User: The target is a cold-shock protein from an unclassified Bradyrhizobium.

Target sequence: MPIARVTFVNQNRGFGFLRPESERDADLFFPVSNVVTDFDSIEVGDRVDYETLHDDRKPVGRQSKAVAVRVIGR

Starting binder: GLLRELIRELNRPEFADFLIVAAIRRDGRIVVYIVISEGGDLDDPDVNQVIYPPGEAREGVRRILEIIERETRNPEILRVVRRLLRELQ

In silico complex, binder last:
């Protein structure tokens, strides 16, 4: 169950970025539809757990995105 | 600076399927996300990331523009990108 911090959120466009705790530089994109908790209450700095979805059709380096994003704390 | 000019020229309301987001990391480096959903699906856009230190803005901006030039299917965006690349020399 990977853990991340939210690094950016745009509530009007319905997406954000999260940085896995295992990473220093790489963020994962998440759209509002991949959030299982209340997207509108998400703030930068929130702790989330998430799953990765792999898509072999995309170019290497863009094959993973965050799904099942859930706020677990601050 | 150069990044602010790039954002002003490209983050236009008429480019609805295209967005540039910039942030400063805690160590002072600039991170720029380029979100392209020109296939119409905001749930699955093409996302590119460029990271550079603040002293390397010219090279960072050049890399951003080259990514957009390669990735965009919108000829209006392409014209702006090519103009900005020429202005960088």
């Amino acid at each position: 169950m990977p853990i991340a911090r939210v690094t950016f959120v745009n509530q009007n466009r319905g997406f954000g970025f999260l940085r896995p705790e295992s990473e220093r530089d790489a963020d994962l994109f998440f759209p509002v539809s991949n959030v299982v908790t209340d997207f509108d209450s998400i703030e930068v700095g929130d702790r989330v757990d998430y799953e990765t979805l792999h898509d072999d059709r995309k170019p290497v380096g863009r094959q993973s995105k965050a799904v099942a994003v859930r706020v677990i704390g601050r | 600076g150069l990044l602010r000019e790039l954002i002003r020229e490209l983050n236009r309301p008429e480019f609805a399927d295209f967005l540039i987001v910039a942030a400063i990391r805690r160590d002072g480096r600039i991170v720029v996300y380029i979100v392209i959903s020109e296939g119409g699906d905001l749930d699955d856009p093409d996302v590119n990331q460029v990271i550079y230190p603040p002293g390397e803005a010219r090279e960072g901006v050049r890399r951003i523009l080259e990514i957009i030039e390669r990735e965009t299917r919108n000829p209006e965006i392409l014209r702006v990108v090519r103009r900005l690349l020429r202005e960088l020399q």

Expert: Every structure and every gain, loss or tie described here is computed rather than measured.

User: What does Arg29→Ser do in the binder's second strand?

Expert: It is predicted to be harmless. Arg29 forms a salt bridge with target Asp25, while serine makes no lasting contact, so that charge pair appears dispensable. The starting design remains the baseline.

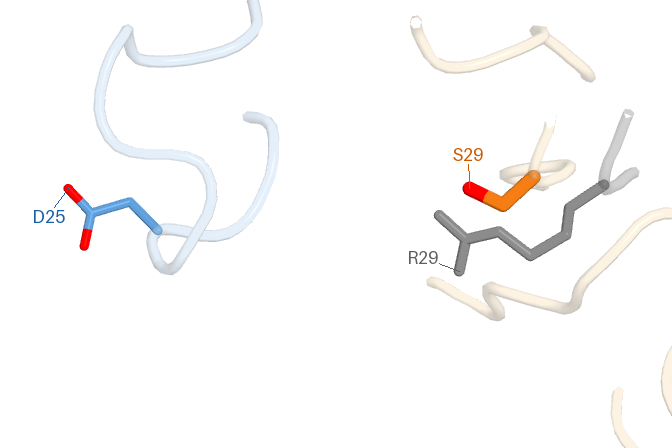
Arg29→Ser beside target Asp25, with the old side chain in gray, the new one in orange and target residues in blue. Here and below, any dashes link polar atoms that lie close in one sampled model; the text follows the consensus of the predictions, so the two can differ.

User: What about Ile20→Val/Ala23→Ser in the first strand?

Expert: The calculation favors this pair, which becomes the baseline. Position 20 has no steady target contact with either side chain. Ser23 grazes target Arg19, a contact alanine lacks, and binder Leu19 now packs against target Arg13. Neither mutation can be credited alone.

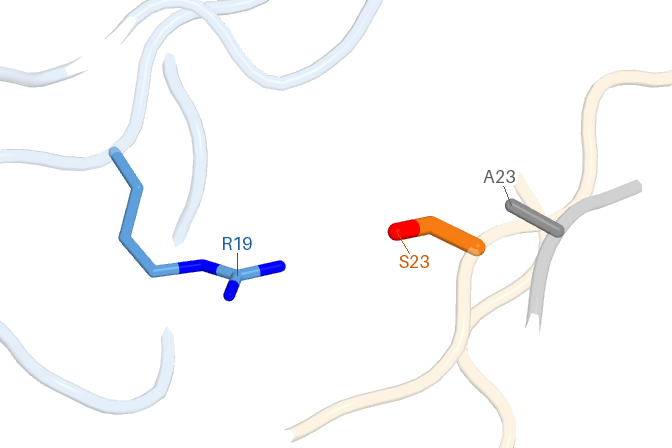
Ala23→Ser near target Arg19.

User: And Val47→Glu in the third strand?

Expert: This is predicted to be very harmful. Val47 rests on target Phe17 and Phe29, whereas the glutamate variant has no reliable docking arrangement. Burying a charge against those rings is probably costly.

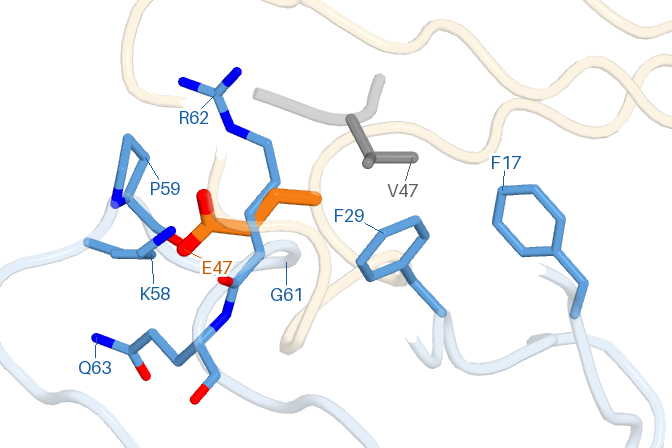
Val47→Glu laid onto the earlier design's pose, near target Phe17, Phe29 and Arg62.

User: How does Val35→Leu/Gln49→Arg fare?

Expert: It is disfavored, so the baseline stays. Val35, in the second strand, packs on target Phe17, and Gln49, in the third, brushes target Ala26 and Asp27. The variant cannot be placed confidently, leaving it unclear which larger side chain is responsible.

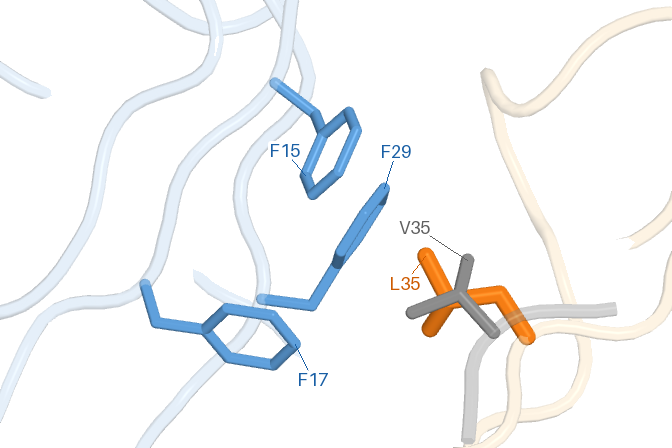
Val35→Leu with target Phe15, Phe17 and Phe29.

User: What about Gln49→Lys alone?

Expert: The prediction is that it is harmful. Lysine might seem a natural partner for target Asp27, but glutamine's light contact gives way to an uncertain pose. Nearby acidic residues are apparently not enough to make a positive charge useful here.

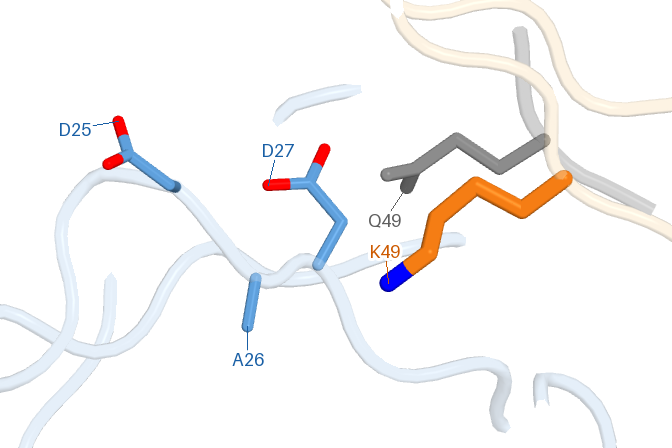
Gln49→Lys beside target Asp25, Ala26 and Asp27.

User: What does Asp46→Phe do in the third strand?

Expert: The calculation strongly favors it, making it the baseline. Aspartate only skims target Arg62, while phenylalanine packs on target Gly61, whose lack of a side chain may let the ring approach closely. Binder Val47 gains a backbone-to-backbone hydrogen bond with that glycine. Binder Tyr33 and Gln49 also gain hydrogen bonds, to target Thr7 and the target Asp27 backbone respectively, although Leu19 loses its packing on target Arg13.

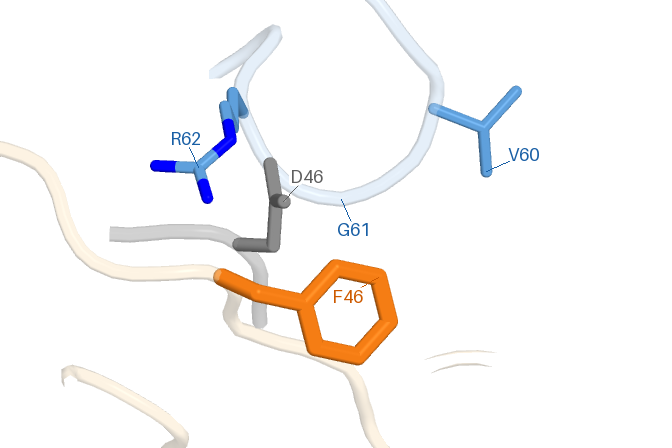
Asp46→Phe with target Val60, Gly61 and Arg62.

User: And Val21→Gly in the first strand?

Expert: It is predicted to be helpful and is carried forward. Valine packs on target Phe8, which glycine hardly reaches. Binder Leu19 regains target Arg13 and Val35 picks up target Phe29, while Ser23 and Asp43 lose hydrogen bonds. Removing bulk may let the sheet settle differently, but these mixed changes give no clear explanation.

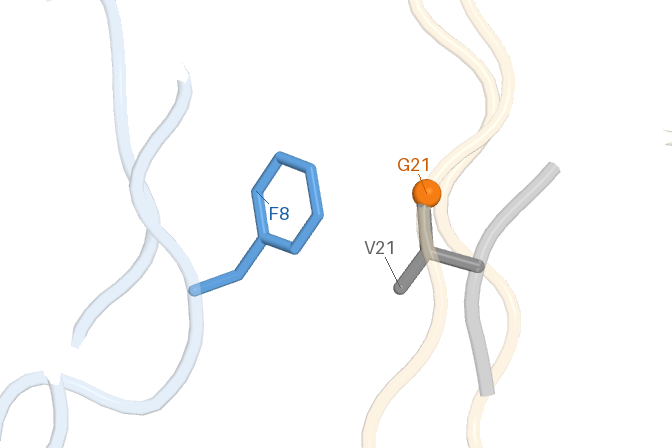
Val21→Gly next to target Phe8.

User: How about Leu19→Gly/Val31→Arg?

Expert: This variant is strongly disfavored. In the first strand, Leu19 packs on target Arg13 and Phe15, and glycine gives up most of that contact. In the second, Arg31 turns valine's faint contact with target Asp27 into a salt bridge, but sits near the like charge of target Arg19. Binder Arg25 and Arg29 also lose their salt bridges. Either mutation could contribute.

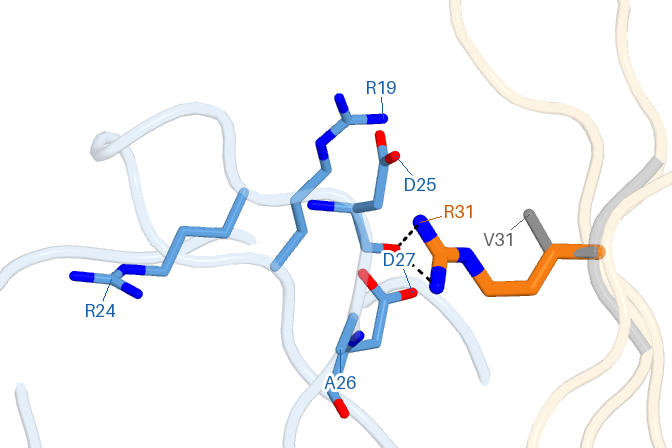
Val31→Arg among target Arg19, Asp25, Ala26 and Asp27.

User: What happens with Arg12→Lys/Leu19→Ile?

Expert: Together they are predicted to be harmless, and the baseline is unchanged. Loop position 12 only grazes target Arg13 either way. Isoleucine preserves leucine's packing on target Arg13 and Phe15, suggesting that a similar hydrophobic side chain can serve.

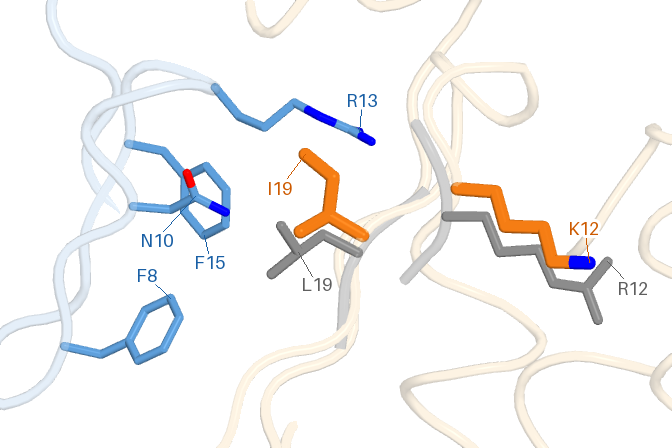
Leu19→Ile and Arg12→Lys with target Phe8, Asn10, Arg13 and Phe15.

User: And Leu42→Val, in the loop before the third strand?

Expert: The calculation favors it, giving a new baseline. Leucine packs on target Phe15 and Phe29, whereas valine lightly touches target Phe29 and Pro31. Binder Asp43 now packs on that proline, and Ser23 contacts target Thr7 and hydrogen-bonds to target Arg19, though Val35 loses target Phe29. The smaller side chain may allow a better fit elsewhere.

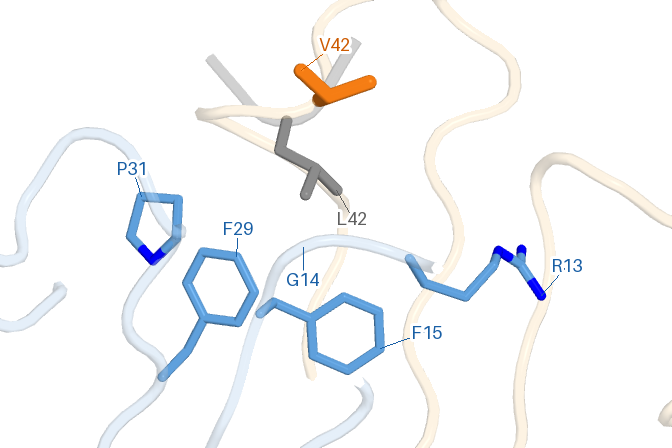
Leu42→Val near target Phe15, Phe29 and Pro31.

User: What about Ala16→Pro, in the loop before the first strand?

Expert: It is predicted to be neutral and is not kept. Alanine's backbone hydrogen bond to target Arg13 becomes a glancing contact, so that bond seems to matter little.

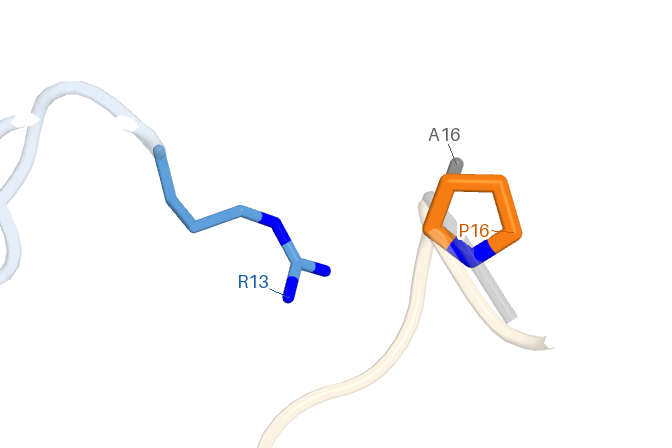
Ala16→Pro beside target Arg13.

User: How does Leu19→Gly/Gln49→Asn compare?

Expert: The pair is predicted to be very harmful. Leu19 now packs against target Phe8, Arg13 and Phe15, and glycine holds none of them. Asn49 keeps glutamine's hydrogen bond to the target Asp27 backbone but loses the packing there.

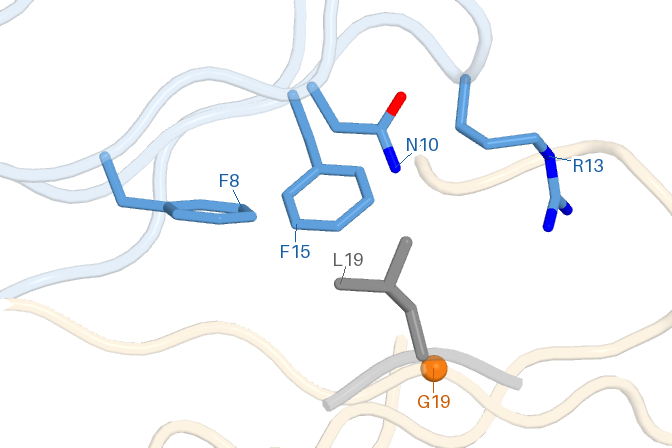
Leu19→Gly with target Phe8, Asn10, Arg13 and Phe15.

User: And Leu19→Gly by itself?

Expert: The calculation strongly disfavors it too. The same three contacts vanish, along with binder Phe18's backbone hydrogen bond to target Arg13. This mutation alone is enough for a large loss, probably because it leaves a hydrophobic patch uncovered. The effects of its earlier partners, Arg31 and Asn49, remain unresolved.

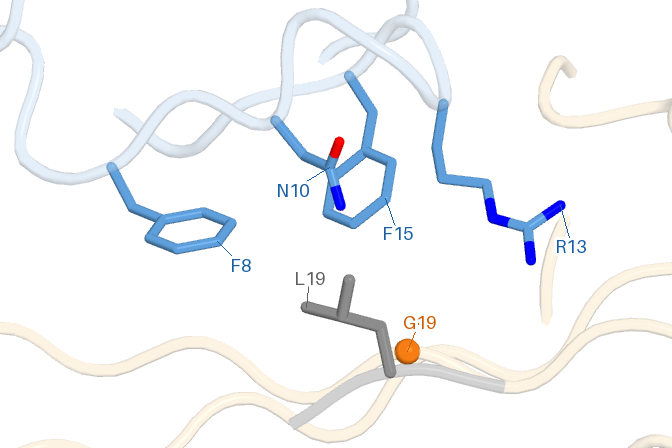
The single mutation Leu19→Gly facing target Phe8, Arg13 and Phe15.

User: What does Ala16→Glu do?

Expert: It is predicted to be harmless, leaving the baseline in place. The backbone hydrogen bond to target Arg13 persists, and binder Phe15 adds another. Glutamate forms no salt bridge with the arginine, consistent with this side chain contributing little.

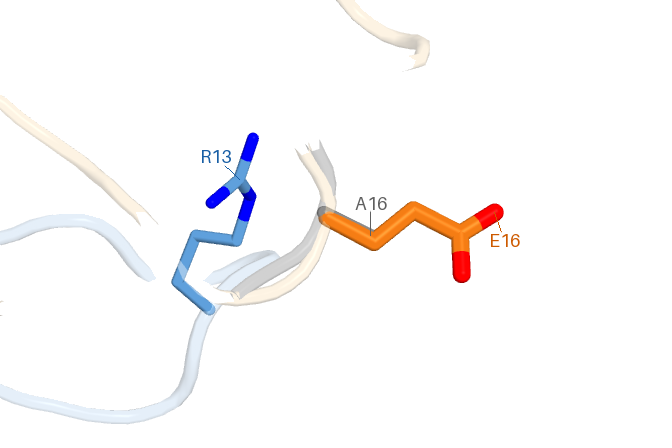
Ala16→Glu near target Arg13.

User: What if Ser23→Ala restores the original residue?

Expert: The calculation neither favors nor disfavors it, so serine stays. Alanine loses the hydrogen bond to target Arg19 and most of the contact with target Thr7, while binder Gln49 and Ile51 gain contacts with target Asp25. The hydroxyl appears optional in this baseline.

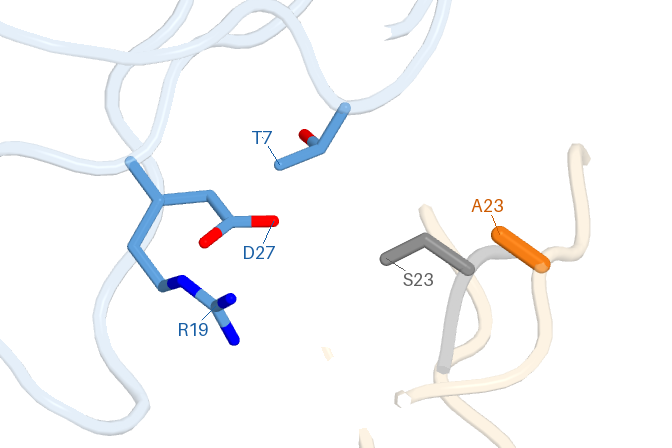
Ser23→Ala with target Thr7, Arg19 and Asp27.

User: And Phe18→Leu/Pro45→Ala?

Expert: This combination is predicted to be helpful and becomes the baseline. Position 18, in the first strand, keeps its backbone hydrogen bond to target Arg13. Loop position 45 trades packing on target Phe29 for light contact with target Gly61 and Arg62. Binder Val35 and Val42 now pack on target Phe29 and Phe15 respectively, and Asp44 switches its salt bridge from target Lys58 to Arg62. The loop may be resettling, but neither mutation is isolated.

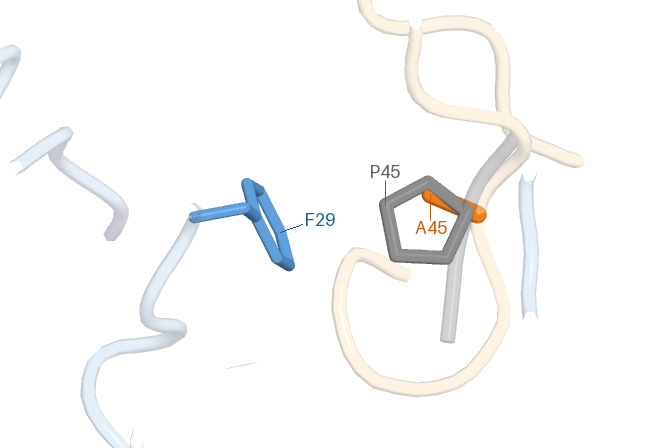
Pro45→Ala beside target Phe29.

User: How about Ala16→Ile/Tyr33→Leu?

Expert: The variant is strongly disfavored by the calculation. Position 16 just brushes target Arg13 before and after. In the second strand, Tyr33 hydrogen-bonds to target Thr7 and Asp27 while packing on target Phe8, Phe17 and Asp27, and leucine retains only the two phenylalanine contacts. Since position 16 tolerates other changes, losing tyrosine is the likelier cause, though that is an inference.

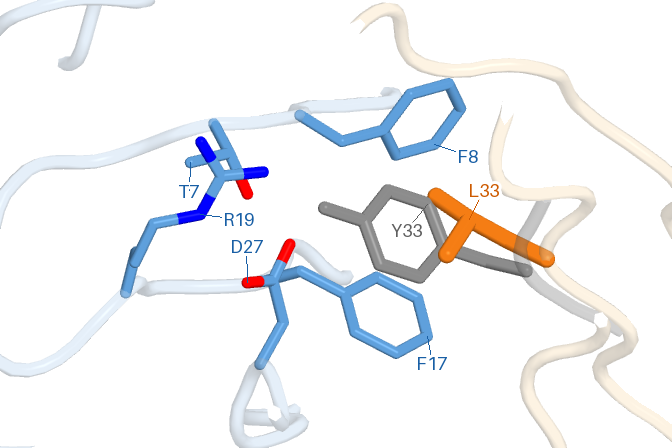
Tyr33→Leu among target Thr7, Phe8, Phe17 and Asp27.

User: What does Leu18→Met do?

Expert: It is predicted to be harmless and is not adopted. Both residues hydrogen-bond to target Arg13 through the backbone, which may explain why the swap matters little.

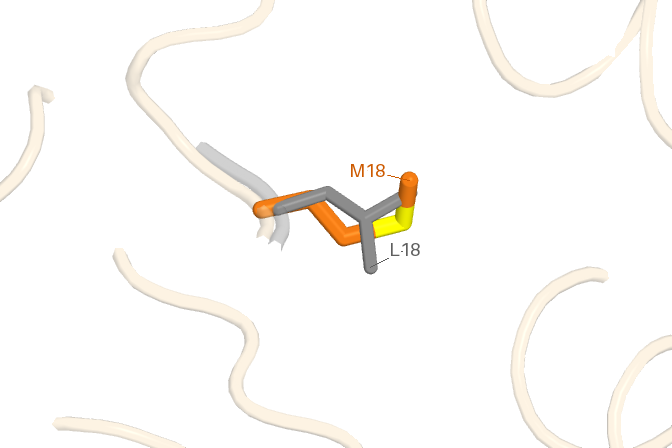
Leu18→Met, with no target residue close enough to be drawn.

User: And Phe46→Asp, back to the starting residue?

Expert: The reversal is predicted to be harmful. Aspartate packs on target Arg62 instead of Gly61, and binder Val47 loses its backbone hydrogen bond to that glycine. Binder Glu71 replaces Asp44 as the arginine's salt-bridge partner. Both directions of this mutation suggest that the ring helps seat the third strand against the target loop.

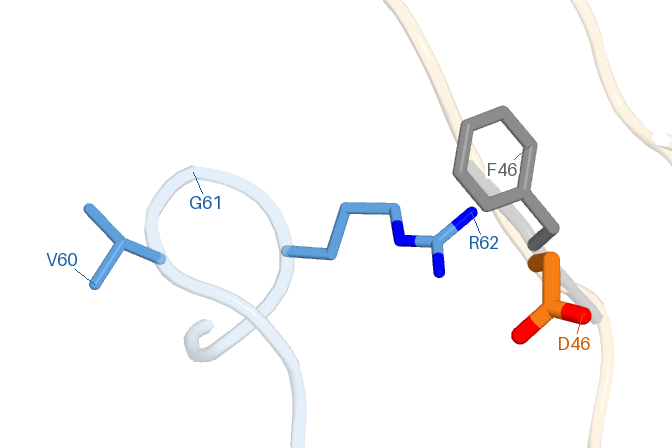
Phe46→Asp with target Val60, Gly61 and Arg62.

User: Which design comes out best, and what does this target want?

Expert: The best carries Phe18→Leu/Ile20→Val/Val21→Gly/Ala23→Ser/Leu42→Val/Pro45→Ala/Asp46→Phe. The calculation strongly favors it over the start and models its interface with confidence.

Final binder: GLLRELIRELNRPEFADLLVGASIRRDGRIVVYIVISEGGDVDDAFVNQVIYPPGEAREGVRRILEIIERETRNPEILRVVRRLLRELQ

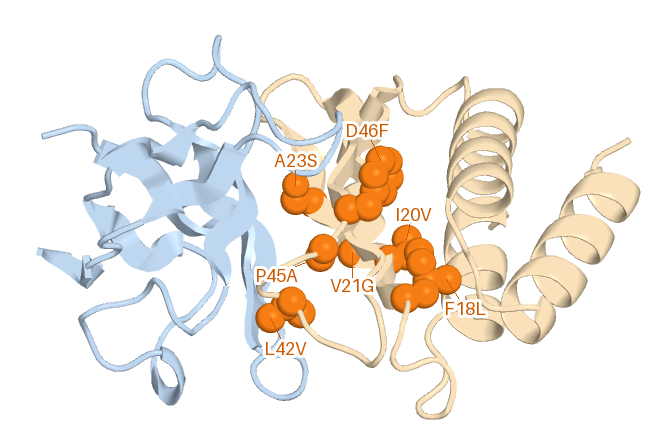
The final complex, with the target in pale blue, the binder in pale orange and side chains that differ from the start as orange spheres.

The predictions favor hydrophobic coverage of the target's exposed Phe8, Phe15, Phe17 and Phe29. On the binder, that means leucine or isoleucine at position 19 and valine at 47, with Val35 also lying on this patch. Tyrosine appears to suit position 33, combining ring packing with hydrogen bonds to target Thr7 and Asp27. Phenylalanine is favored at 46, against target Gly61, where it accompanies a backbone hydrogen bond from Val47.

Around this core, the calculation prefers smaller side chains at binder positions 21 and 42, and neutral glutamine over lysine at 49. Positions 16, 18, 23 and 29 tolerate the single substitutions tried, so their side chains seem less important. The changes predicted to be harmful, and best avoided, include stripping position 19 to glycine, putting an acid at 46 or 47, and probably giving up Tyr33.